The target was a PqqD family protein from Porphyromonas, possibly a single domain of it, and the binder was a 122-residue nanobody. All structures and binding outcomes here were predicted computationally, and none was measured in an assay.

Target sequence: MRVKDNLSLRKIADEYIMIADVGDHLDYTKAIGLNETAVYLIESVQGKEFDAELWAKLLTERYEVSYEEALADVAKLIDKLREVGILE

Starting nanobody: EVQLQASGGGFVQPGGSLRLSCAASGATLRAGTVGWFRQAPGKEREFVSAIRWLIFPKHYYADSVKGRFTISRDNSKNTVYLQMNSLRAEDTATYYCAWRRPRSRSGPYYYWGQGTQVTVSS

Structure prediction before any mutation:
């Protein structure tokens, strides 16, 4: 899977809001709130193919977290990113 | 500098409720892990509850408090709460909150606040 190129990112306090382009315009009804960890993962794979295992491994290298816990959070993030149309 | 402030303790009868607060400056409690611990006189400090923030929040409870205590965070404030319901005499202790960074490879494992006393007695 890949992250789309047409993304808008805004930082609000300690959170980020990401909005995907839909056609020629931004669809503000498909915004997703992301924390710093989610943004780190998205930025790690810009322009690349990736899978859940790559992201889970990155989390275990950066944070004190088990692979199983990381993979569960990654799976949930991927589902949410697909729902708002950020993944292709 | 990270500073934590635990508050909300008090005296309550068995079956009663209290809500503890852990507020921070110099740290974002939505990031990393906030834990609640307690220590009764003559006993070792024990884990009570934690909320861990990786991508999404995860909630953890010691078996002795499951179903009675709820840990939460107020998104509009840099504050973590411990809602304590159905309190029992054995819940009497000094309660401490602590925070751990998301990427803590150095420094203290947890940053600790001052304790707040919870006393459950008839």
């Amino acid at each position: 899977m890949r992250v789309k190129d047409n993304l808008s990112l805004r930082k609000i306090a300690d959170e980020y809001i990401m909005i995907a382009d839909v056609g020629d315009h931004l669809d503000y009804t498909k915004a997703i709130g992301l924390n710093e960890t989610a943004v780190y993962l998205i930025e790690s794979v810009q322009g690349k193919e990736f899978d859940a295992e790559l992201w889970a491994k990155l989390l275990t290298e950066r944070y004190e977290v088990s692979y199983e816990e990381a993979l569960a959070d990654v799976a949930k993030l991927i589902d949410k990113l697909r729902e708002v149309g950020i993944l292709e | 500098e990270v500073q934590l402030q635990a508050s909300g303790g008090g005296f309550v009868q068995p079956g009663g409720s209290l809500r503890l607060s852990c507020a921070a400056s110099g740290a974002t409690l939505r990031a990393g892990t906030v834990g609640w611990f307690r220590q009764a006189p003559g006993k070792e400090r024990e884990f009570v509850s934690a909320i861990r923030w990786l991508i999404f929040p995860k909630h953890y409870y010691a078996d002795s408090v499951k179903g009675r205590f709820t840990i939460s965070r107020d998104n509009s404030k840099n504050t973590v709460y411990l809602q304590m319901n159905s309190l029992r005499a054995e819940d009497t202790a000094t309660y401490y909150c602590a925070w751990r960074r998301p990427r803590s490879r150095s420094g203290p494992y947890y940053y600790w606040g001052q304790g707040t006393q919870v006393t459950v007695s008839s």

Numbering runs sequentially along each chain, without an antibody scheme. The site was mainly helical, with nonpolar target residues such as L59, V74 and L77, acidic E69 and D73, and a loop spanning Y63 to V65. The nanobody's CDR2 residues L54, I55 and F56 lay against the helices, while CDR3 met target R62 and Y63. Each round swapped nanobody residues in the incumbent, the best design so far.

## Round 1: T33→V/P102→L

T33 in CDR1 had no steady contact, and P102 in CDR3 rested on target Y63. The swapped form was predicted to perform better and became the incumbent. V33 made no steady contact either, but L102 lay against target Y63 and V65 and hydrogen-bonded to E64, backbone to backbone. Leucine has the amide hydrogen that proline lacks, a plausible benefit, though neither swap was tested alone.

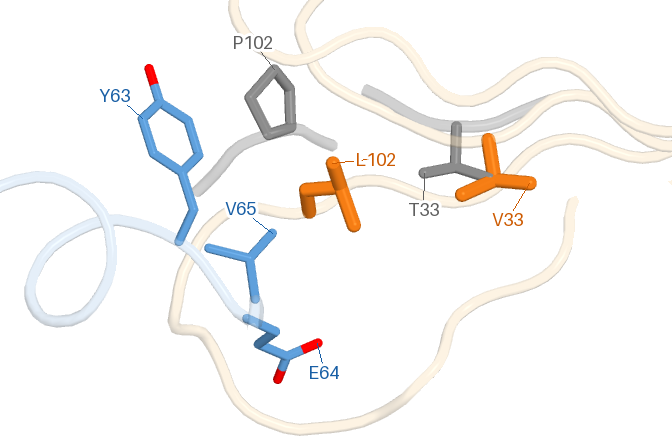
P102→L and T33→V with target Y63, E64 and V65, showing old side chains in gray, new ones in orange and target residues in blue. Throughout, dashed lines are the polar contacts of just the one model drawn; the discussion ignores those that don't recur across predictions.

## Round 2: R30→S

R30 in CDR1 formed a salt bridge with target E36. Predicted binding after the swap was on par with the incumbent's, and it was not kept. Serine only grazed E36, suggesting that this bridge contributed little.

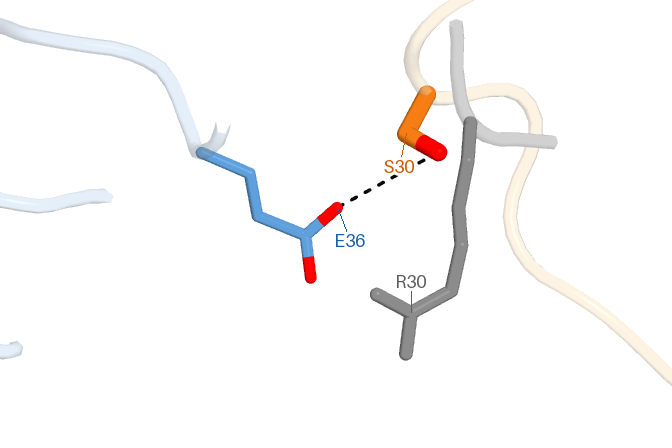
R30→S with target E36.

## Round 3: L54→E/L102→Y

L54 sat among target L59, Y63, V65 and D73, its backbone bonded to N35 and T37, and L102 touched Y63, E64 and V65. The variant was expected to bind far worse and was dropped. It could not be placed reliably on the target. A carboxylate in a largely nonpolar pocket beside D73 was a likely problem, but the tyrosine may also have hurt.

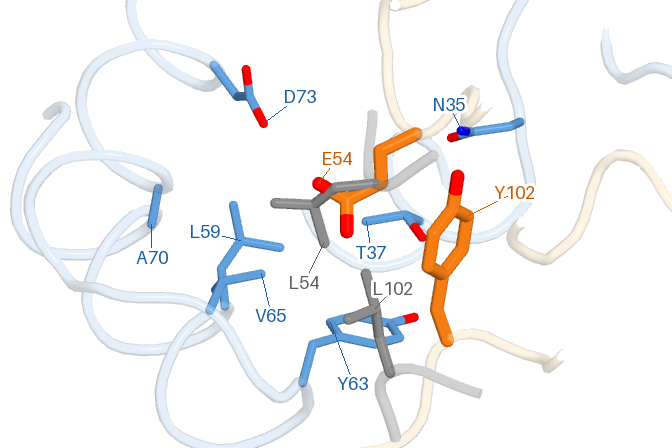
L54→E and L102→Y with target residues including L59, Y63, V65 and D73.

## Round 4: L54→I/R103→W

L54 occupied that same pocket, while R103 in CDR3 leaned on target Y63 near the like-charged R62. In predicted binding, the pair was a step backward and was discarded. I54 kept the backbone bonds but lost target Y63 and D73, and W103 only brushed R62 and Y63. Looser packing may have outweighed any relief of repulsion, with either swap responsible.

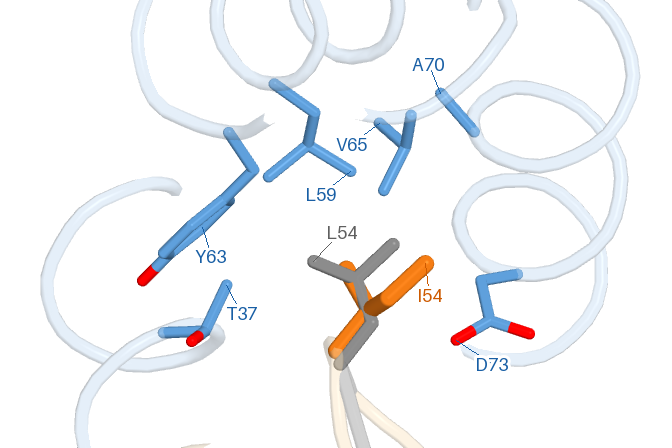
L54→I with target residues including L59, Y63, V65 and D73.

## Round 5: L54→F/L102→R

Both leucines touched target Y63 and V65. This form was predicted to perform far worse, so both stayed. No dependable binding arrangement emerged. The ring may have crowded the pocket, or arginine may have suited the nonpolar contact poorly.

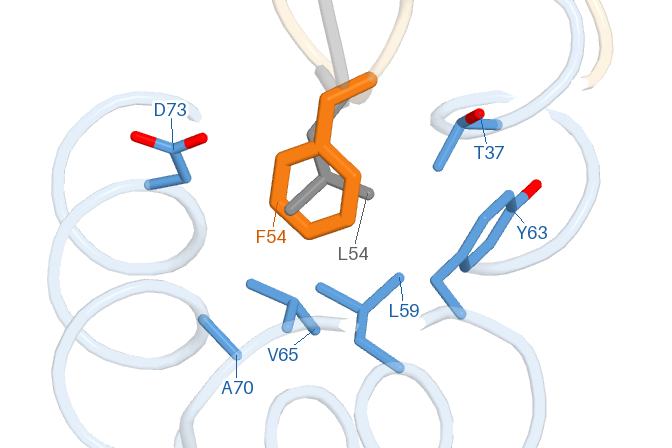
L54→F with target residues including L59, Y63 and V65.

## Round 6: F56→H

F56 lay along target D73, K76, L77 and K80, its backbone bonded to D73. Predicted binding was worse than the incumbent's, and phenylalanine stayed. Histidine kept those neighbors and added hydrogen bonds to the backbone of D73 and L77. Its smaller, more polar ring probably suited the leucine and lysine stems less well.

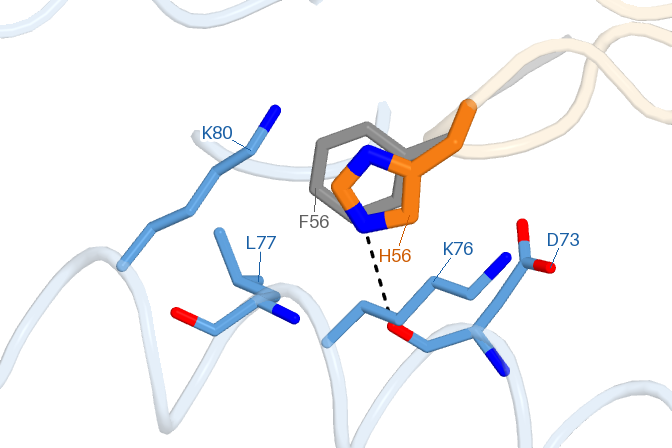
F56→H with target D73, K76, L77 and K80.

## Round 7: F56→W

F56 again started against target D73, K76, L77 and K80. Following the swap, the target was expected to be bound about as well, leaving the incumbent unchanged. Tryptophan covered the same residues and added a bond to D73's backbone. A large, mostly nonpolar ring seemed sufficient here.

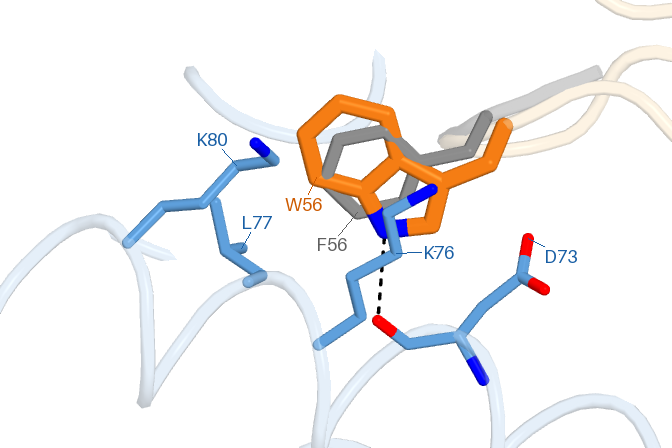
F56→W with target D73, K76, L77 and K80.

## Round 8: L54→V

L54 touched target L59, Y63, V65 and D73. In predicted binding, valine was neither a gain nor a loss and was not adopted. It kept L59, V65 and the backbone bonds to N35 and T37, which may be what mattered most. Since it lost the same contacts as isoleucine, R103→W became the likelier suspect in round 4.

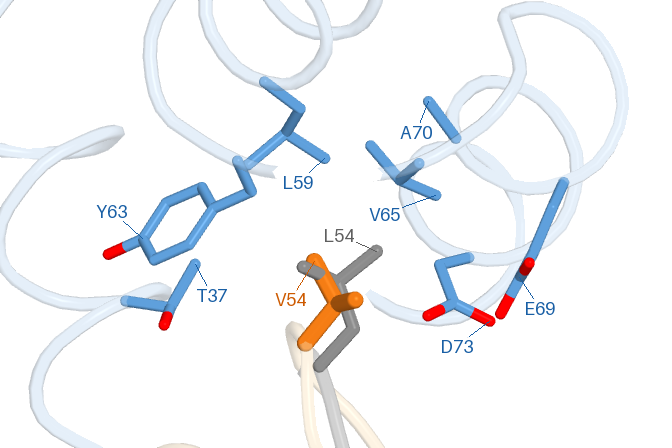
L54→V with target residues including T37, L59 and V65.

## Round 9: R52→D/R105→T

R52 in CDR2 formed salt bridges with target E69 and D73, while R105 in CDR3 skimmed E64. The swapped form was predicted to perform far worse and was dropped. D52 put a negative charge beside target E69, and T105 had no steady partner. Turning attraction into repulsion was the likely main cause, though it was not isolated.

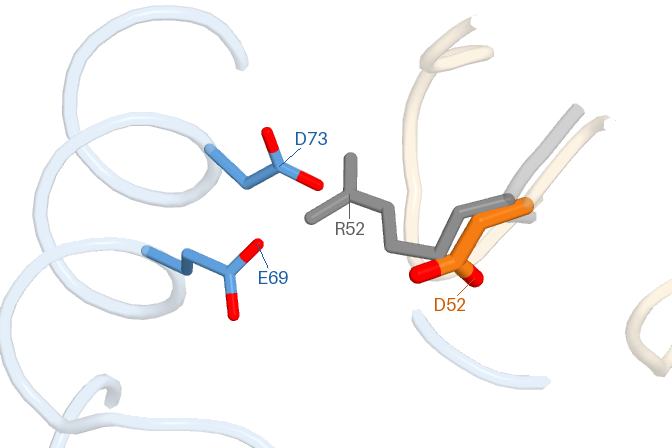
R52→D with target E69 and D73.

## Round 10: F56→I/L102→E

F56 covered target D73, K76, L77 and K80, and L102 held Y63, E64 and V65. Modelled binding was far worse than the incumbent's, and neither swap was kept. I56 lost L77, K80 and its backbone bond, while E102 retained only Y63. Reduced nonpolar cover and an acid near target E64 could both have contributed.

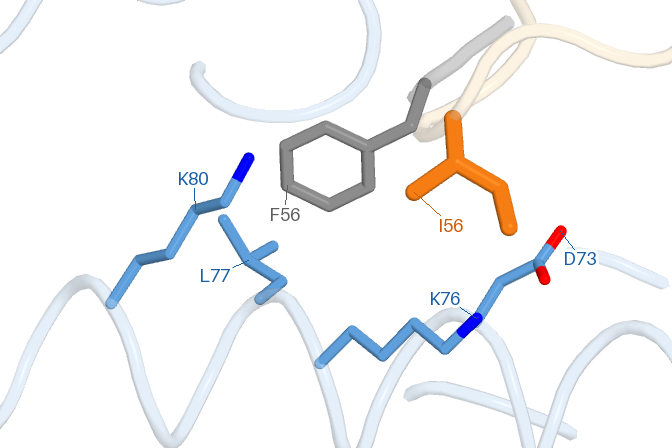
F56→I with target D73, K76, L77 and K80.

## Round 11: A31→T/K58→R

A31 in CDR1 touched target Y63, and K58 in CDR2 scarcely reached E69. The variant was expected to bind better and became the incumbent. T31 settled against target N35 and E36, hydrogen-bonding to E36, while R58 bridged E69 and D73. Nanobody R30 shifted from target E36 to E15 and N35, and R52 traded D73 for the backbone of E64. Both the added hydroxyl and arginine's broad charged tip plausibly helped.

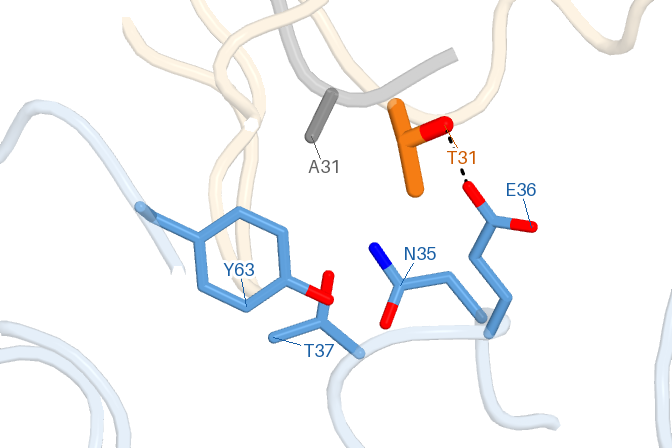
A31→T with target N35, E36, T37 and Y63.

## Round 12: T31→Y

T31 nestled against target N35 and E36. In predicted binding, tyrosine was a step backward and was discarded. It bonded to the backbone of target D14 instead, and nanobody R30 lost its hold on E15 and N35. The ring was probably too bulky for threonine's place.

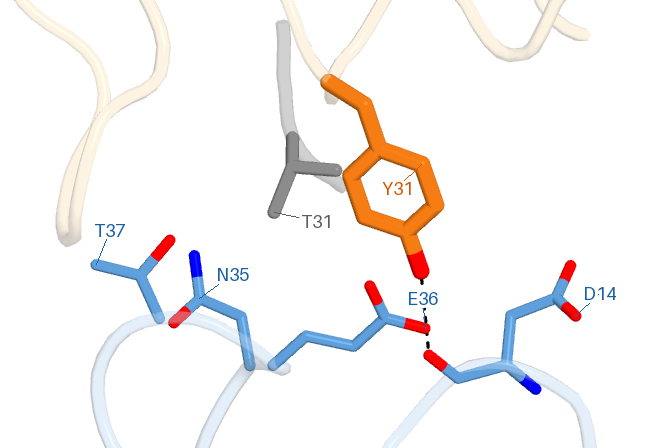
T31→Y with target D14, N35, E36 and T37.

## Round 13: R100→Y/R103→F

R100 in CDR3 formed a salt bridge with target E64, and R103 lay against R62 and Y63. This form was predicted to perform worse, so both arginines stayed. F103 kept its neighbors, but Y100 hardly reached E64. The lost bridge may explain the result, although both pairs that put a ring at 103 fared worse.

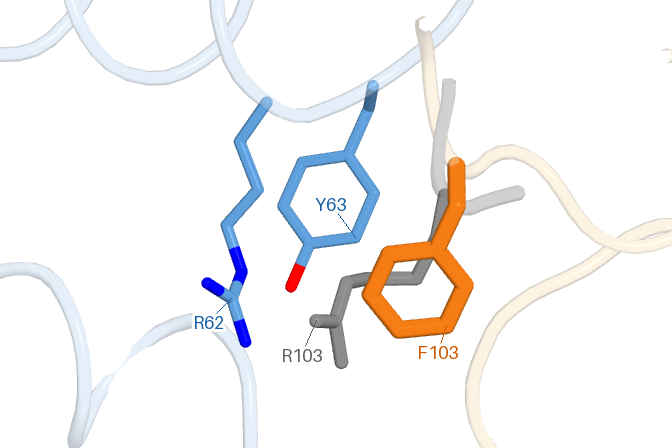
R103→F with target R62 and Y63.

## Round 14: R52→G/L54→V

R52 held target E69 and the backbone of E64, and L54 sat by L59 and V65. Predicted binding was far worse than the incumbent's, and the pair was dropped. The modelled placement was unreliable. Valine alone had been tolerated in an earlier incumbent, pointing to the loss of R52, perhaps compounded by glycine's flexibility.

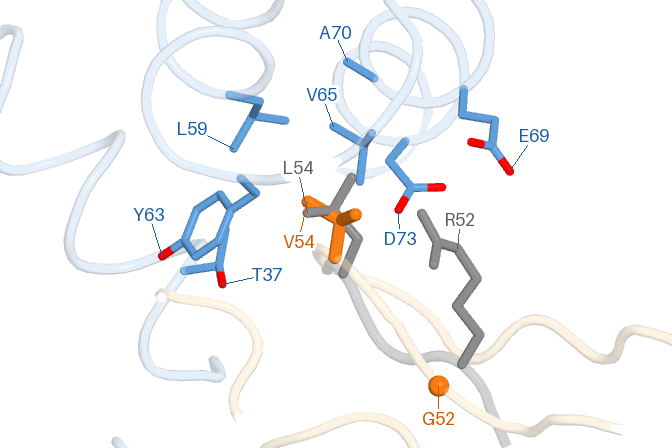
L54→V and R52→G with target residues including L59, V65 and E69.

## Round 15: S104→Y

S104 in CDR3 hydrogen-bonded to the backbone of target R62 and Y63. Following the swap, the target was expected to be bound better, making this the incumbent. Y104 kept the backbone-to-backbone bond with R62 and spread across E61, R62, Y63 and E64. The broader contact probably outweighed the loss of serine's side-chain bonds.

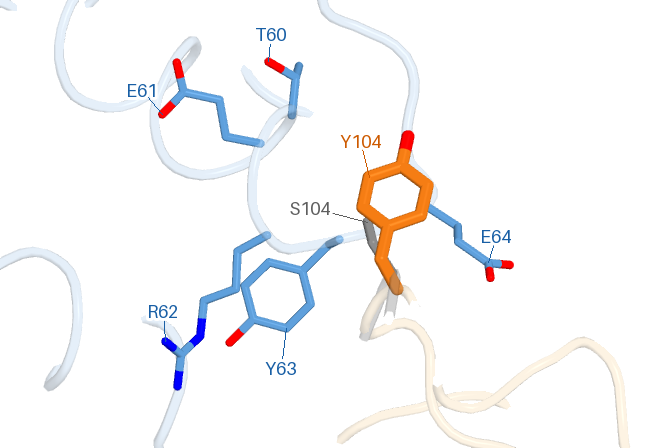
S104→Y with target T60, E61, R62, Y63 and E64.

## Round 16: G32→S/G107→D

G32 in CDR1 had no steady contact, and G107 in CDR3 grazed target E64. In predicted binding, the pair was a step backward and was not kept. Neither new residue steadily touched the target, so direct contacts did not explain the result. The glycines may have supported the loops' shapes.

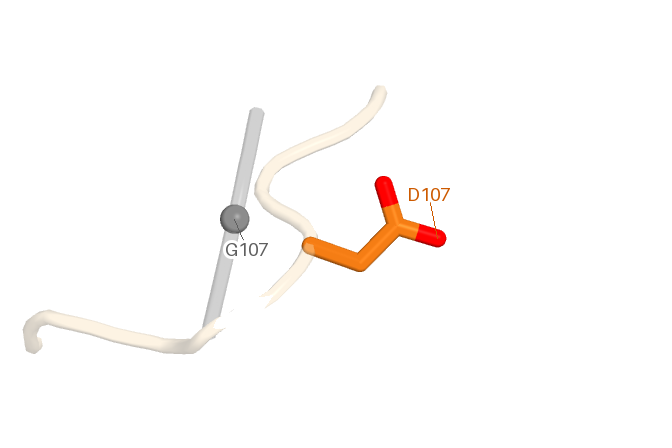
G107→D, with no target residue close enough to be drawn.

## Round 17: R30→S/R105→K

R30 now touched target D14, formed a salt bridge with E15 and bonded to N35 through its backbone, while R105 had no steady partner. The swapped form was predicted to perform worse and was discarded. S30 only brushed D14 and N35, and K105 skimmed E64. Losing R30's contacts seemed the likelier cause.

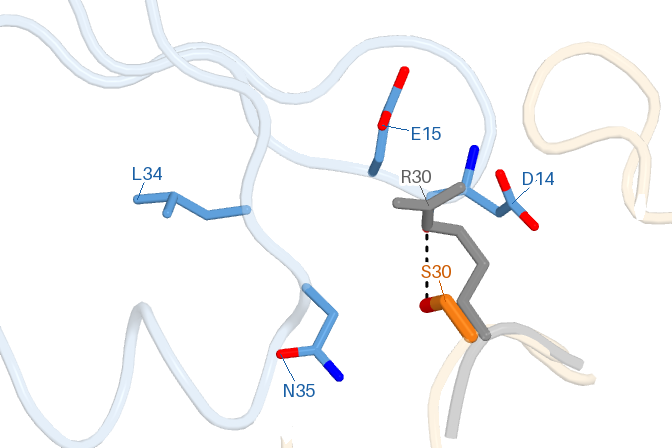
R30→S with target D14, E15, L34 and N35.

## Round 18: R30→S

R30 again began against target D14, E15 and N35. Predicted binding was worse than the incumbent's, so arginine stayed. Serine made only faint contact with N35 and E36. The same swap had been neutral in round 2, suggesting that R30 mattered more once it engaged this patch instead of E36.

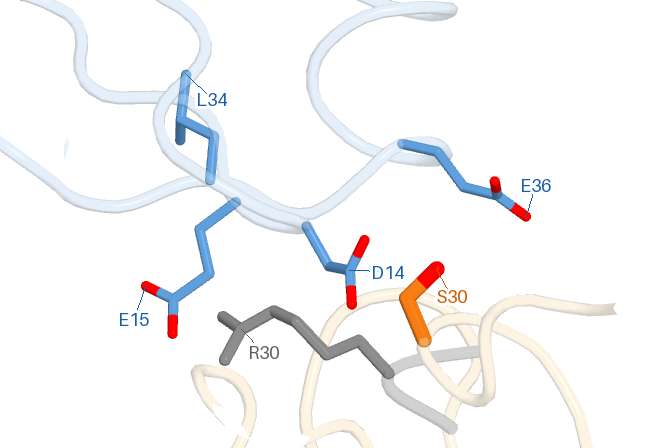
R30→S with target D14, E15, L34 and E36.

## The resulting design

The best design came from round 15 and carried A31→T/T33→V/K58→R/P102→L/S104→Y. It was predicted to bind far better than the starting nanobody, with a confidently modelled interface.

Final nanobody: EVQLQASGGGFVQPGGSLRLSCAASGATLRTGVVGWFRQAPGKEREFVSAIRWLIFPRHYYADSVKGRFTISRDNSKNTVYLQMNSLRAEDTATYYCAWRRLRYRSGPYYYWGQGTQVTVSS

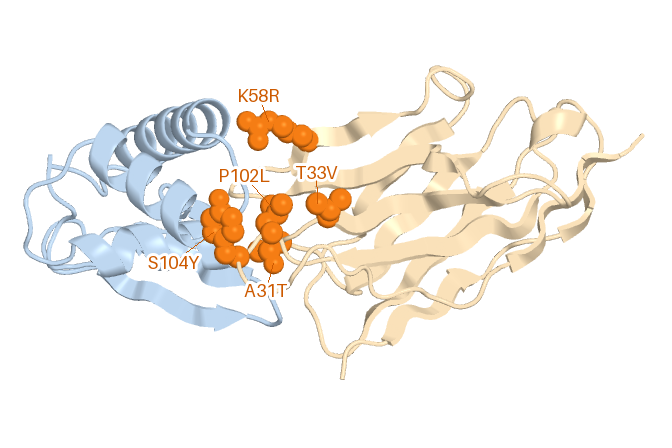
The final complex, with the target in pale blue, the nanobody in pale orange and side chains that differ from the start as orange spheres.

## What the target wants

The predictions favored a nonpolar CDR2 core anchored by backbone bonds to target N35, T37 and D73. That meant leucine or valine at nanobody position 54 and phenylalanine or tryptophan at 56. I55, never varied, lay between them against target V74 and L77.

Around that core, they favored arginines facing the target's acids: 52 and 58 toward E69 and D73, 100 toward E64, and 30 when it reached E15. Threonine suited 31, beside target E36. In CDR3, leucine at 102 and tyrosine at 104 paired backbones with target E64 and R62, with the ring adding broad cover. Support for 58, 100 and 102 came only from paired swaps.

The predictions argued against tyrosine at 31, histidine at 56 and removing R52. Less certainly, they disfavored acids at 54 or 102, rings at 54 or 103, isoleucine at 56, and replacing G32 and G107 together.